User: How can a nanobody grip a site that mixes helix, strand and loop, where greasy side chains sit among charges and backbone groups that would otherwise bond to water? The target is a DUF3168 domain-containing protein from Alcaligenaceae, possibly a single domain of it.

Target: MLLIDVRNWVVAALPADYLAMFSWVESSRPEDATSRYCIVQQTGGAGPVVETRYPRFRVVLLGKRNERSDAQKIMEDIDALLQTAMGDAVPCGAASIRAITEPVGPGFTTENRAWAQVDFEIII

Starting nanobody: QVQLQESGGGLVQPGGSLRLSCAASGRTISDGYVSWFRQAPGKEREFVAVAIFFVGKTFYADSVQGRFTVSRDDAKNTVYLQMNSLKPEDTAVYYCAILYNDEDEGRSYYWGQGTQVTVSS

This is the structural model for those sequences.
Amino acid sequence: MLLIDVRNWVVAALPADYLAMFSWVESSRPEDATSRYCIVQQTGGAGPVVETRYPRFRVVLLGKRNERSDAQKIMEDIDALLQTAMGDAVPCGAASIRAITEPVGPGFTTENRAWAQVDFEIII
Amino acid sequence: QVQLQESGGGLVQPGGSLRLSCAASGRTISDGYVSWFRQAPGKEREFVAVAIFFVGKTFYADSVQGRFTVSRDDAKNTVYLQMNSLKPEDTAVYYCAILYNDEDEGRSYYWGQGTQVTVSS
Repeated sequence: MLLIDVRNWVVAALPADYLAMFSWVESSRPEDATSRYCIVQQTGGAGPVVETRYPRFRVVLLGKRNERSDAQKIMEDIDALLQTAMGDAVPCGAASIRAITEPVGPGFTTENRAWAQVDFEIII
Repeated sequence: QVQLQESGGGLVQPGGSLRLSCAASGRTISDGYVSWFRQAPGKEREFVAVAIFFVGKTFYADSVQGRFTVSRDDAKNTVYLQMNSLKPEDTAVYYCAILYNDEDEGRSYYWGQGTQVTVSS
């Protein structure tokens, strides 16, 4: 499953204090206030050419709730993820992965989580 | 349905060791984030460790780093917490928890009932 293979690639590249999600919904649980997240979503991509496909994915990093100072870590970690795409490791079943944007951020949610994002394209 | 059962708690002297077990049924531990938490009387539950087995990473709270180790036995679908160099401050009920994050169903948390660890001086 390509989305899970991309999630695993992202989680492998990030520090262990990120919890991977496929969509973001804020919650009231105390554990969620001090957790960081990475959100992995498929954003479409160019259609197939012969048997080759070019799916695109967005990765969003979220910092701790009500901790705007987390923005520095978020920006450092999203840049490190972008650097990993320049290396040899690829998602399972992919021929290649590349970043198609520079990092966007930092921004802040209404709950004062810092965020940043990068989009990737995969050849399969 | 996922069910978790902790075992291995008990009374131990300071400096001693203990190994906790968390046996899971219903779903493989390798698909989730497996965590240990602890709660001392009158205190809030605190994070101890998390294992992300599908990428082979672990993370520990500063208070236990270097003393506690998480491991697993896939054949038994069981996670272990090896606790070494125990201190009176480690006295608590220890809980295992698993977070699964599914594309269609979102986040699912499962908690064990807890096992008591007492470090007496």

Expert: It has to cover nonpolar surface while giving buried polar groups new partners. All structures and binding effects here are computed and may be mistaken. Numbering is sequential along each chain, with no antibody scheme. Each design is compared with the parent sequence, the best so far.

User: Would K57T hurt how this binder sticks to the target?

Expert: Yes, it's predicted to hurt badly. Lys57 in CDR2 hydrogen-bonds to the backbone of target Val11, Ala12 and Leu14, at a helix end. Threonine is probably too short to reach those carbonyls, and no reliable pose emerges.

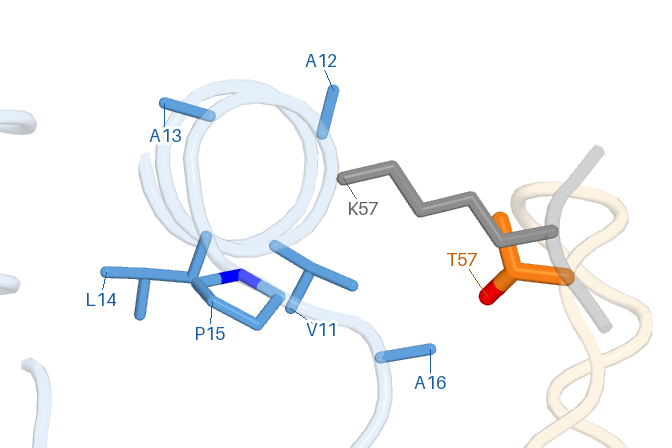
K57T beside target Val11, Ala12 and Leu14, with the old side chain gray, the new one orange and target residues blue. Dashes in these pictures mark polar contacts in a single prediction; a bond that most other predictions lack is treated as absent in the text.

User: Should I expect V55T with R107Q to leave binding intact, or change it?

Expert: Expect a change for the worse. Val55 in CDR2 rests on target Asn8, Val11 and Ala12. Arg107 in CDR3 forms a salt bridge with target Asp32 and hydrogen-bonds to Tyr37 and the Val25 backbone. The new pose is uncertain, and either edit could be responsible.

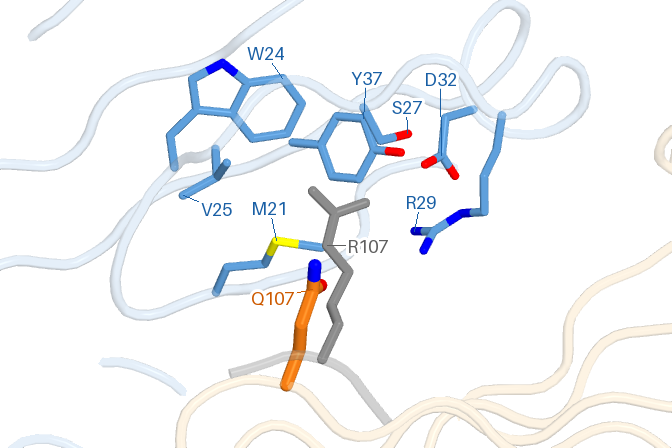
R107Q with target Met21, Val25, Asp32 and Tyr37.

User: What do F59L and L99V do to the strength of the complex?

Expert: They're predicted to strengthen it. Leu59 in CDR2 keeps phenylalanine's contact with target Ala16 and adds Asp17. Val99 in CDR3 settles against target Leu19, which leucine only grazed. The smaller side chains may fit more closely, though the credit can't be divided. Both enter the parent sequence.

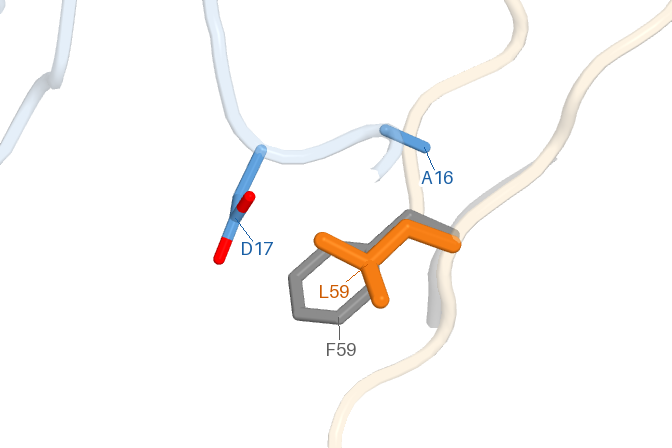
F59L with target Ala16 and Asp17.

User: Is binding lost with V55F and R107I?

Expert: Yes, predicted binding declines steeply, with no dependable pose. Phenylalanine may crowd the target helix at Asn8 and Val11, while isoleucine cannot make arginine's salt bridge to target Asp32. Their effects can't be separated.

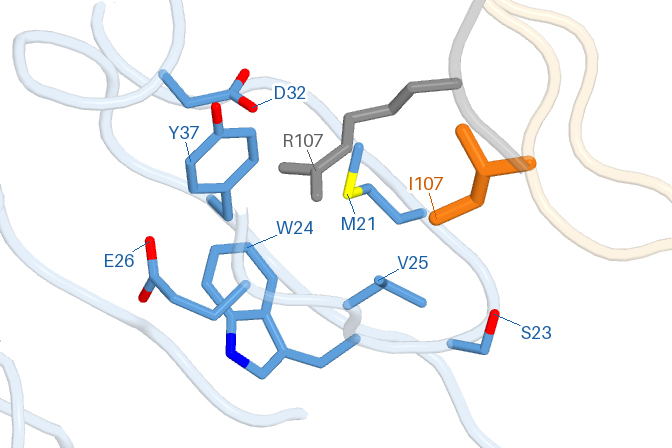
R107I with target Met21, Trp24, Val25 and Asp32.

User: Would Y33R with F54I hurt binding?

Expert: Yes, they're predicted to hurt a lot. Tyr33 in CDR1 lies on target Leu19 and bonds to the Ala20 backbone, while Phe54 in CDR2 covers target Arg7 and Val11. The pose becomes unreliable, perhaps from losing either ring or adding a charge.

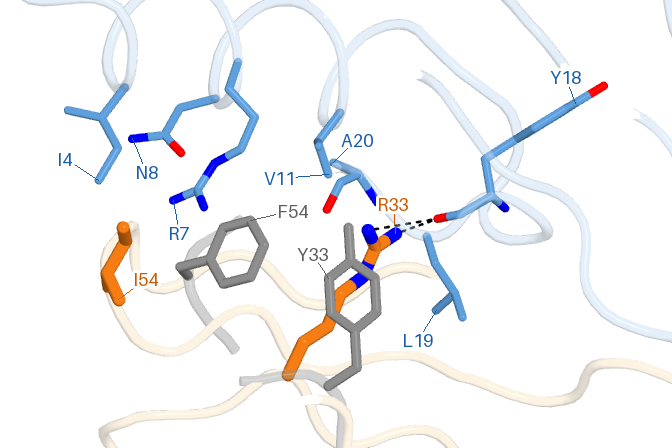
Y33R and F54I with target Arg7, Val11, Leu19 and Ala20.

User: Should I expect K57H to change binding?

Expert: Yes, for the worse, by prediction. Histidine still touches target Ala12 but loses lysine's backbone hydrogen bonds. Like threonine's result, this suggests the helix end needs a long, positively charged donor.

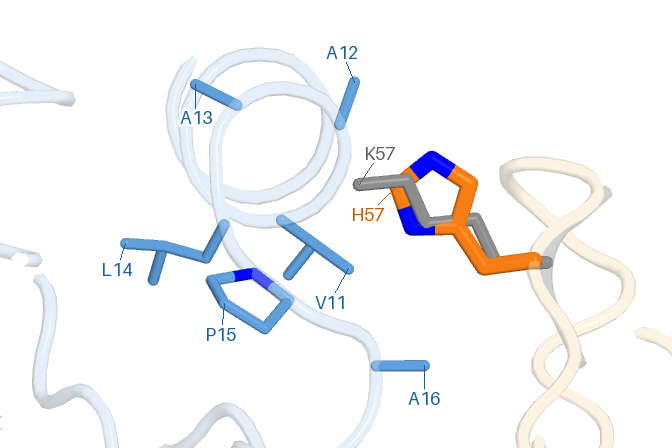
K57H with target Val11, Ala12 and Leu14.

User: What do I52V and D102V do to the complex?

Expert: They're predicted to weaken it. The shorter Val52 in CDR2 keeps target Ala16 but loses Val11, and binder Lys57 also loses its bond to Val11. In CDR3, Asp102 only brushed target Phe22, and valine finds no lasting contact. Looser packing at the helix may contribute.

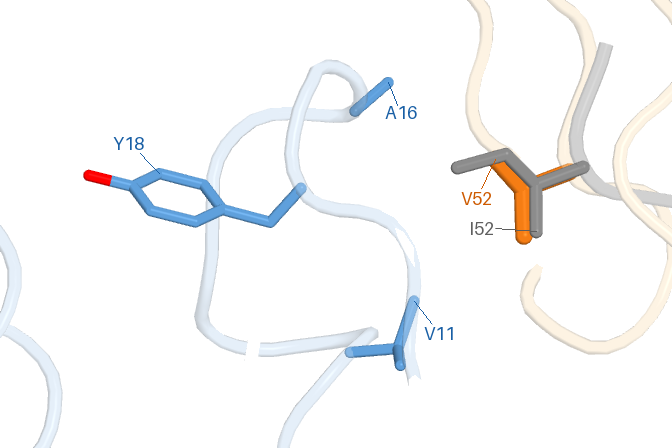
I52V with target Val11, Ala16 and Tyr18.

User: Is binding lost with R107D?

Expert: No, a large gain is predicted. Arginine's salt bridge to target Asp32 and bond to Val25 go. Aspartate stays against target Met21, adds Phe22, and hydrogen-bonds to the backbone of Phe22 and Ser23. A short carboxylate plausibly suits this loop's amide groups. Binder Asn101 also gains a bond to target Arg7. The edit joins the parent sequence.

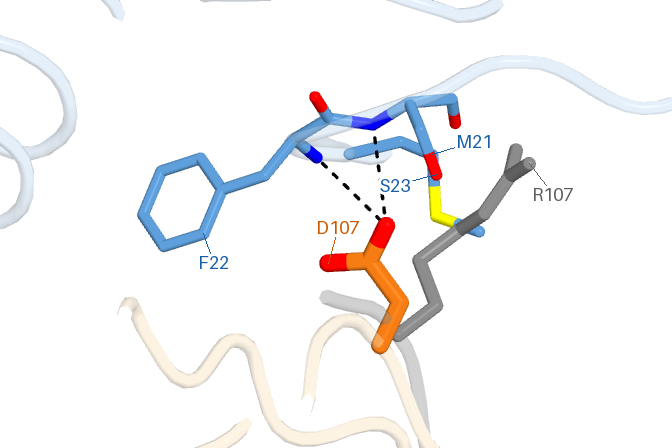
R107D with target Met21, Phe22 and Ser23, the old binder laid onto the new pose.

User: Would N101L hurt binding?

Expert: Yes, it's predicted to hurt severely, leaving no trustworthy pose. Asn101 in CDR3 touches target Phe22 and hydrogen-bonds to Arg7 and the Ala20 backbone. Leucine is similar in size but lacks the amide, so it probably strands those polar partners.

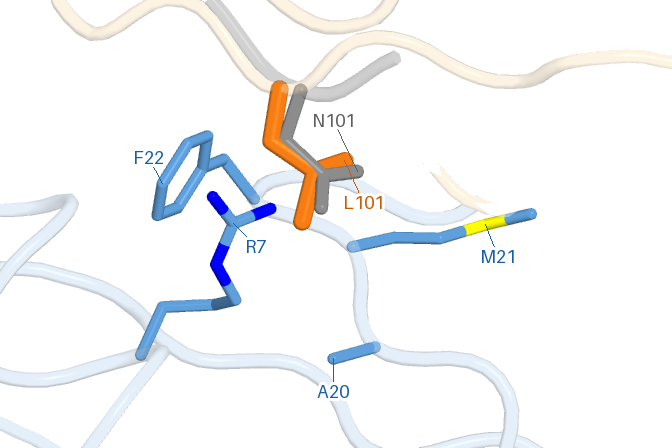
N101L with target Arg7, Ala20 and Phe22.

User: Should I expect Y33Q with I52Y to leave binding intact?

Expert: Expect a change for the better. Gln33 keeps tyrosine's contact with target Leu19 and bond to the Ala20 backbone, but gives up Val11 and the Tyr18 backbone bond. Tyr52 takes over that bond, lying against target Val11 and Tyr18 and leaving Ala16. The edits may complement each other, and both enter the parent sequence.

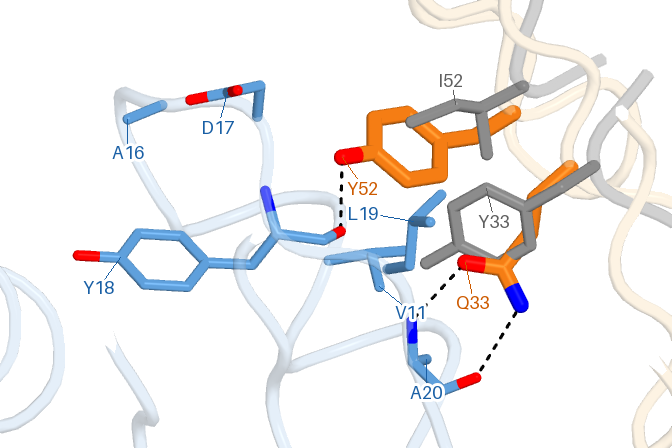
Y33Q and I52Y with target Val11, Tyr18, Leu19 and Ala20.

User: What does S35D do to the strength of the complex?

Expert: It weakens it, according to the prediction. Either side chain at this CDR1 position only skims target Leu19, but binder Val99 loses its contact with that leucine, and binder Tyr52 its packing against target Tyr18. A charge may be unwelcome beside this nonpolar patch.

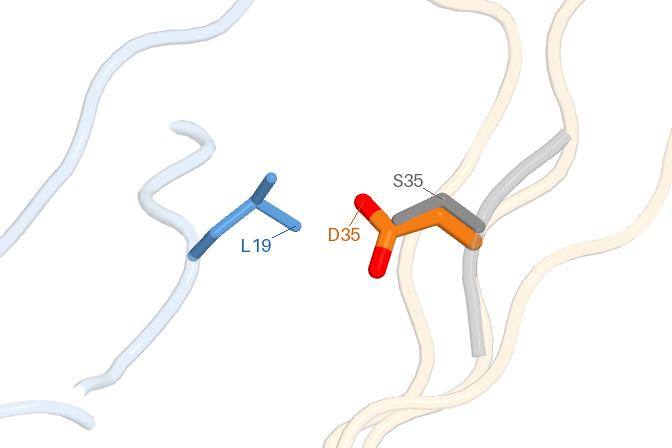
S35D with target Leu19.

User: Is binding lost with F54W?

Expert: Yes, predicted binding falls sharply. Both rings touch target Arg7, Asn8 and Val11, so local contacts don't explain it. Farther away, binder Val99 loses target Leu19 and Met21, and binder Tyr109 loses Met21. The larger ring may shift the nanobody.

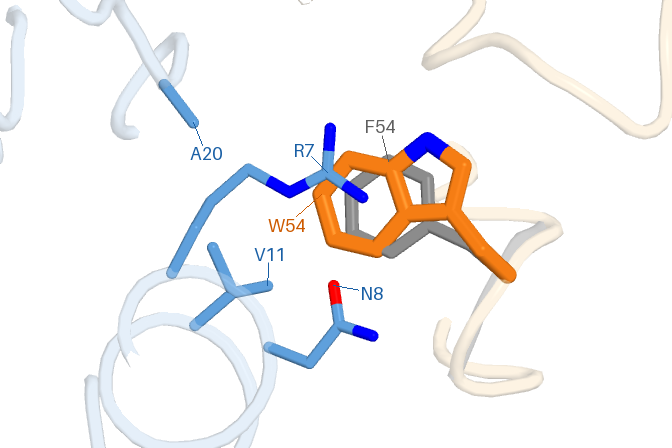
F54W with target Arg7, Asn8 and Val11.

User: Would Q33L with D102I hurt binding?

Expert: Yes, a large loss is predicted, with no credible pose. Leucine cannot make the side-chain bond to the target Ala20 backbone that glutamine and tyrosine allow. Asp102 has little target contact to lose, but its replacement could also matter.

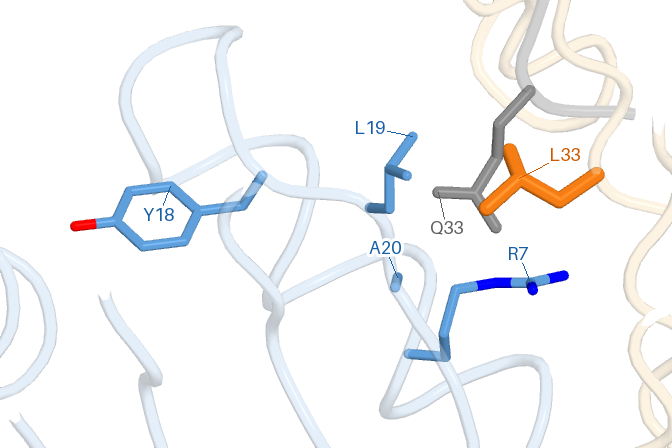
Q33L with target Leu19 and Ala20.

User: Should I expect D107E to leave binding intact?

Expert: No, expect a change much for the worse. The charge is the same, yet the pose becomes unreliable. The extra methylene probably carries the carboxylate past the backbone of target Phe22 and Ser23.

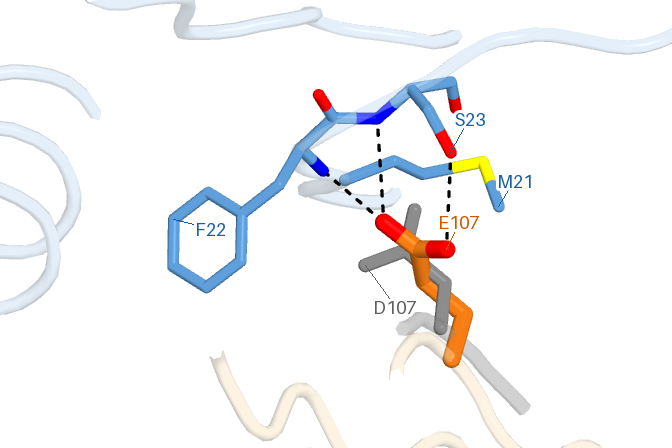
D107E with target Met21, Phe22 and Ser23.

User: What do V55M and Y109I do to the complex?

Expert: They're predicted to weaken it. Met55 keeps target Asn8 and Val11 and adds Ala12. Tyr109 in CDR3 covered target Leu19, Met21 and Tyr37 and bonded to target Ser35, whereas isoleucine merely grazes Arg29 and Asp32. The missing tyrosine seems the likelier cause, though it isn't tested alone.

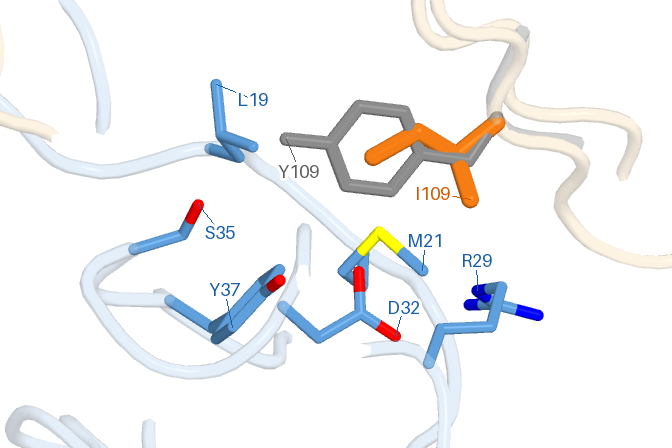
Y109I with target Leu19, Met21, Ser35 and Tyr37.

User: Is binding lost with N101Y?

Expert: Yes, predicted binding declines heavily, and no convincing pose remains. Tyrosine can hydrogen-bond, but its hydroxyl probably sits too far out to replace asparagine's links to target Arg7 and Ala20.

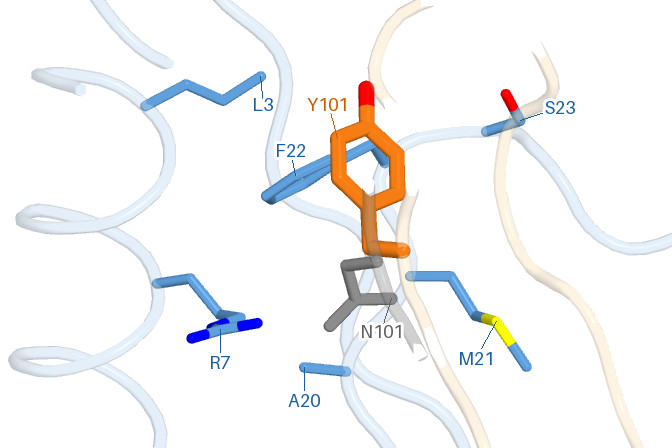
N101Y with target Arg7, Ala20 and Phe22, the variant laid onto the earlier design's pose.

User: Which design comes out best?

Expert: The one carrying Y33Q, I52Y, F59L, L99V and R107D. Its modelled interface is confident, and it is predicted to bind far better than the start.

Final nanobody: QVQLQESGGGLVQPGGSLRLSCAASGRTISDGQVSWFRQAPGKEREFVAVAYFFVGKTLYADSVQGRFTVSRDDAKNTVYLQMNSLKPEDTAVYYCAIVYNDEDEGDSYYWGQGTQVTVSS

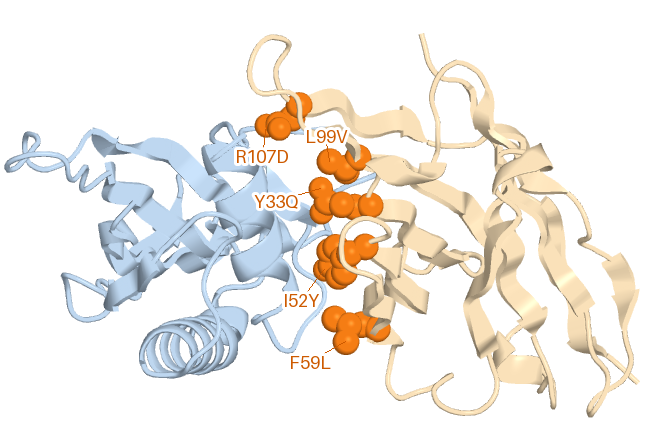
The whole final complex, target pale blue and binder pale orange, with side chains that differ from the start as orange spheres.

User: What does this target want from a binder?

Expert: The predictions favor polar side chains of the right length to meet its backbone: binder Lys57 at the helix end, Asp107 at target Phe22 and Ser23, and Asn101 between target Arg7 and Ala20. As a pair, binder Gln33 and Tyr52 serve the backbone of target Ala20 and Tyr18.

Around these, they favor close packing: binder Phe54 and Val55 on the helix, Leu59 on target Ala16, and Val99 and Tyr109 over target Leu19 and Met21. They argue against shortening Lys57, lengthening Asp107, enlarging Phe54, replacing Asn101 with a greasy or bulky residue, or putting a negative charge at binder position 35.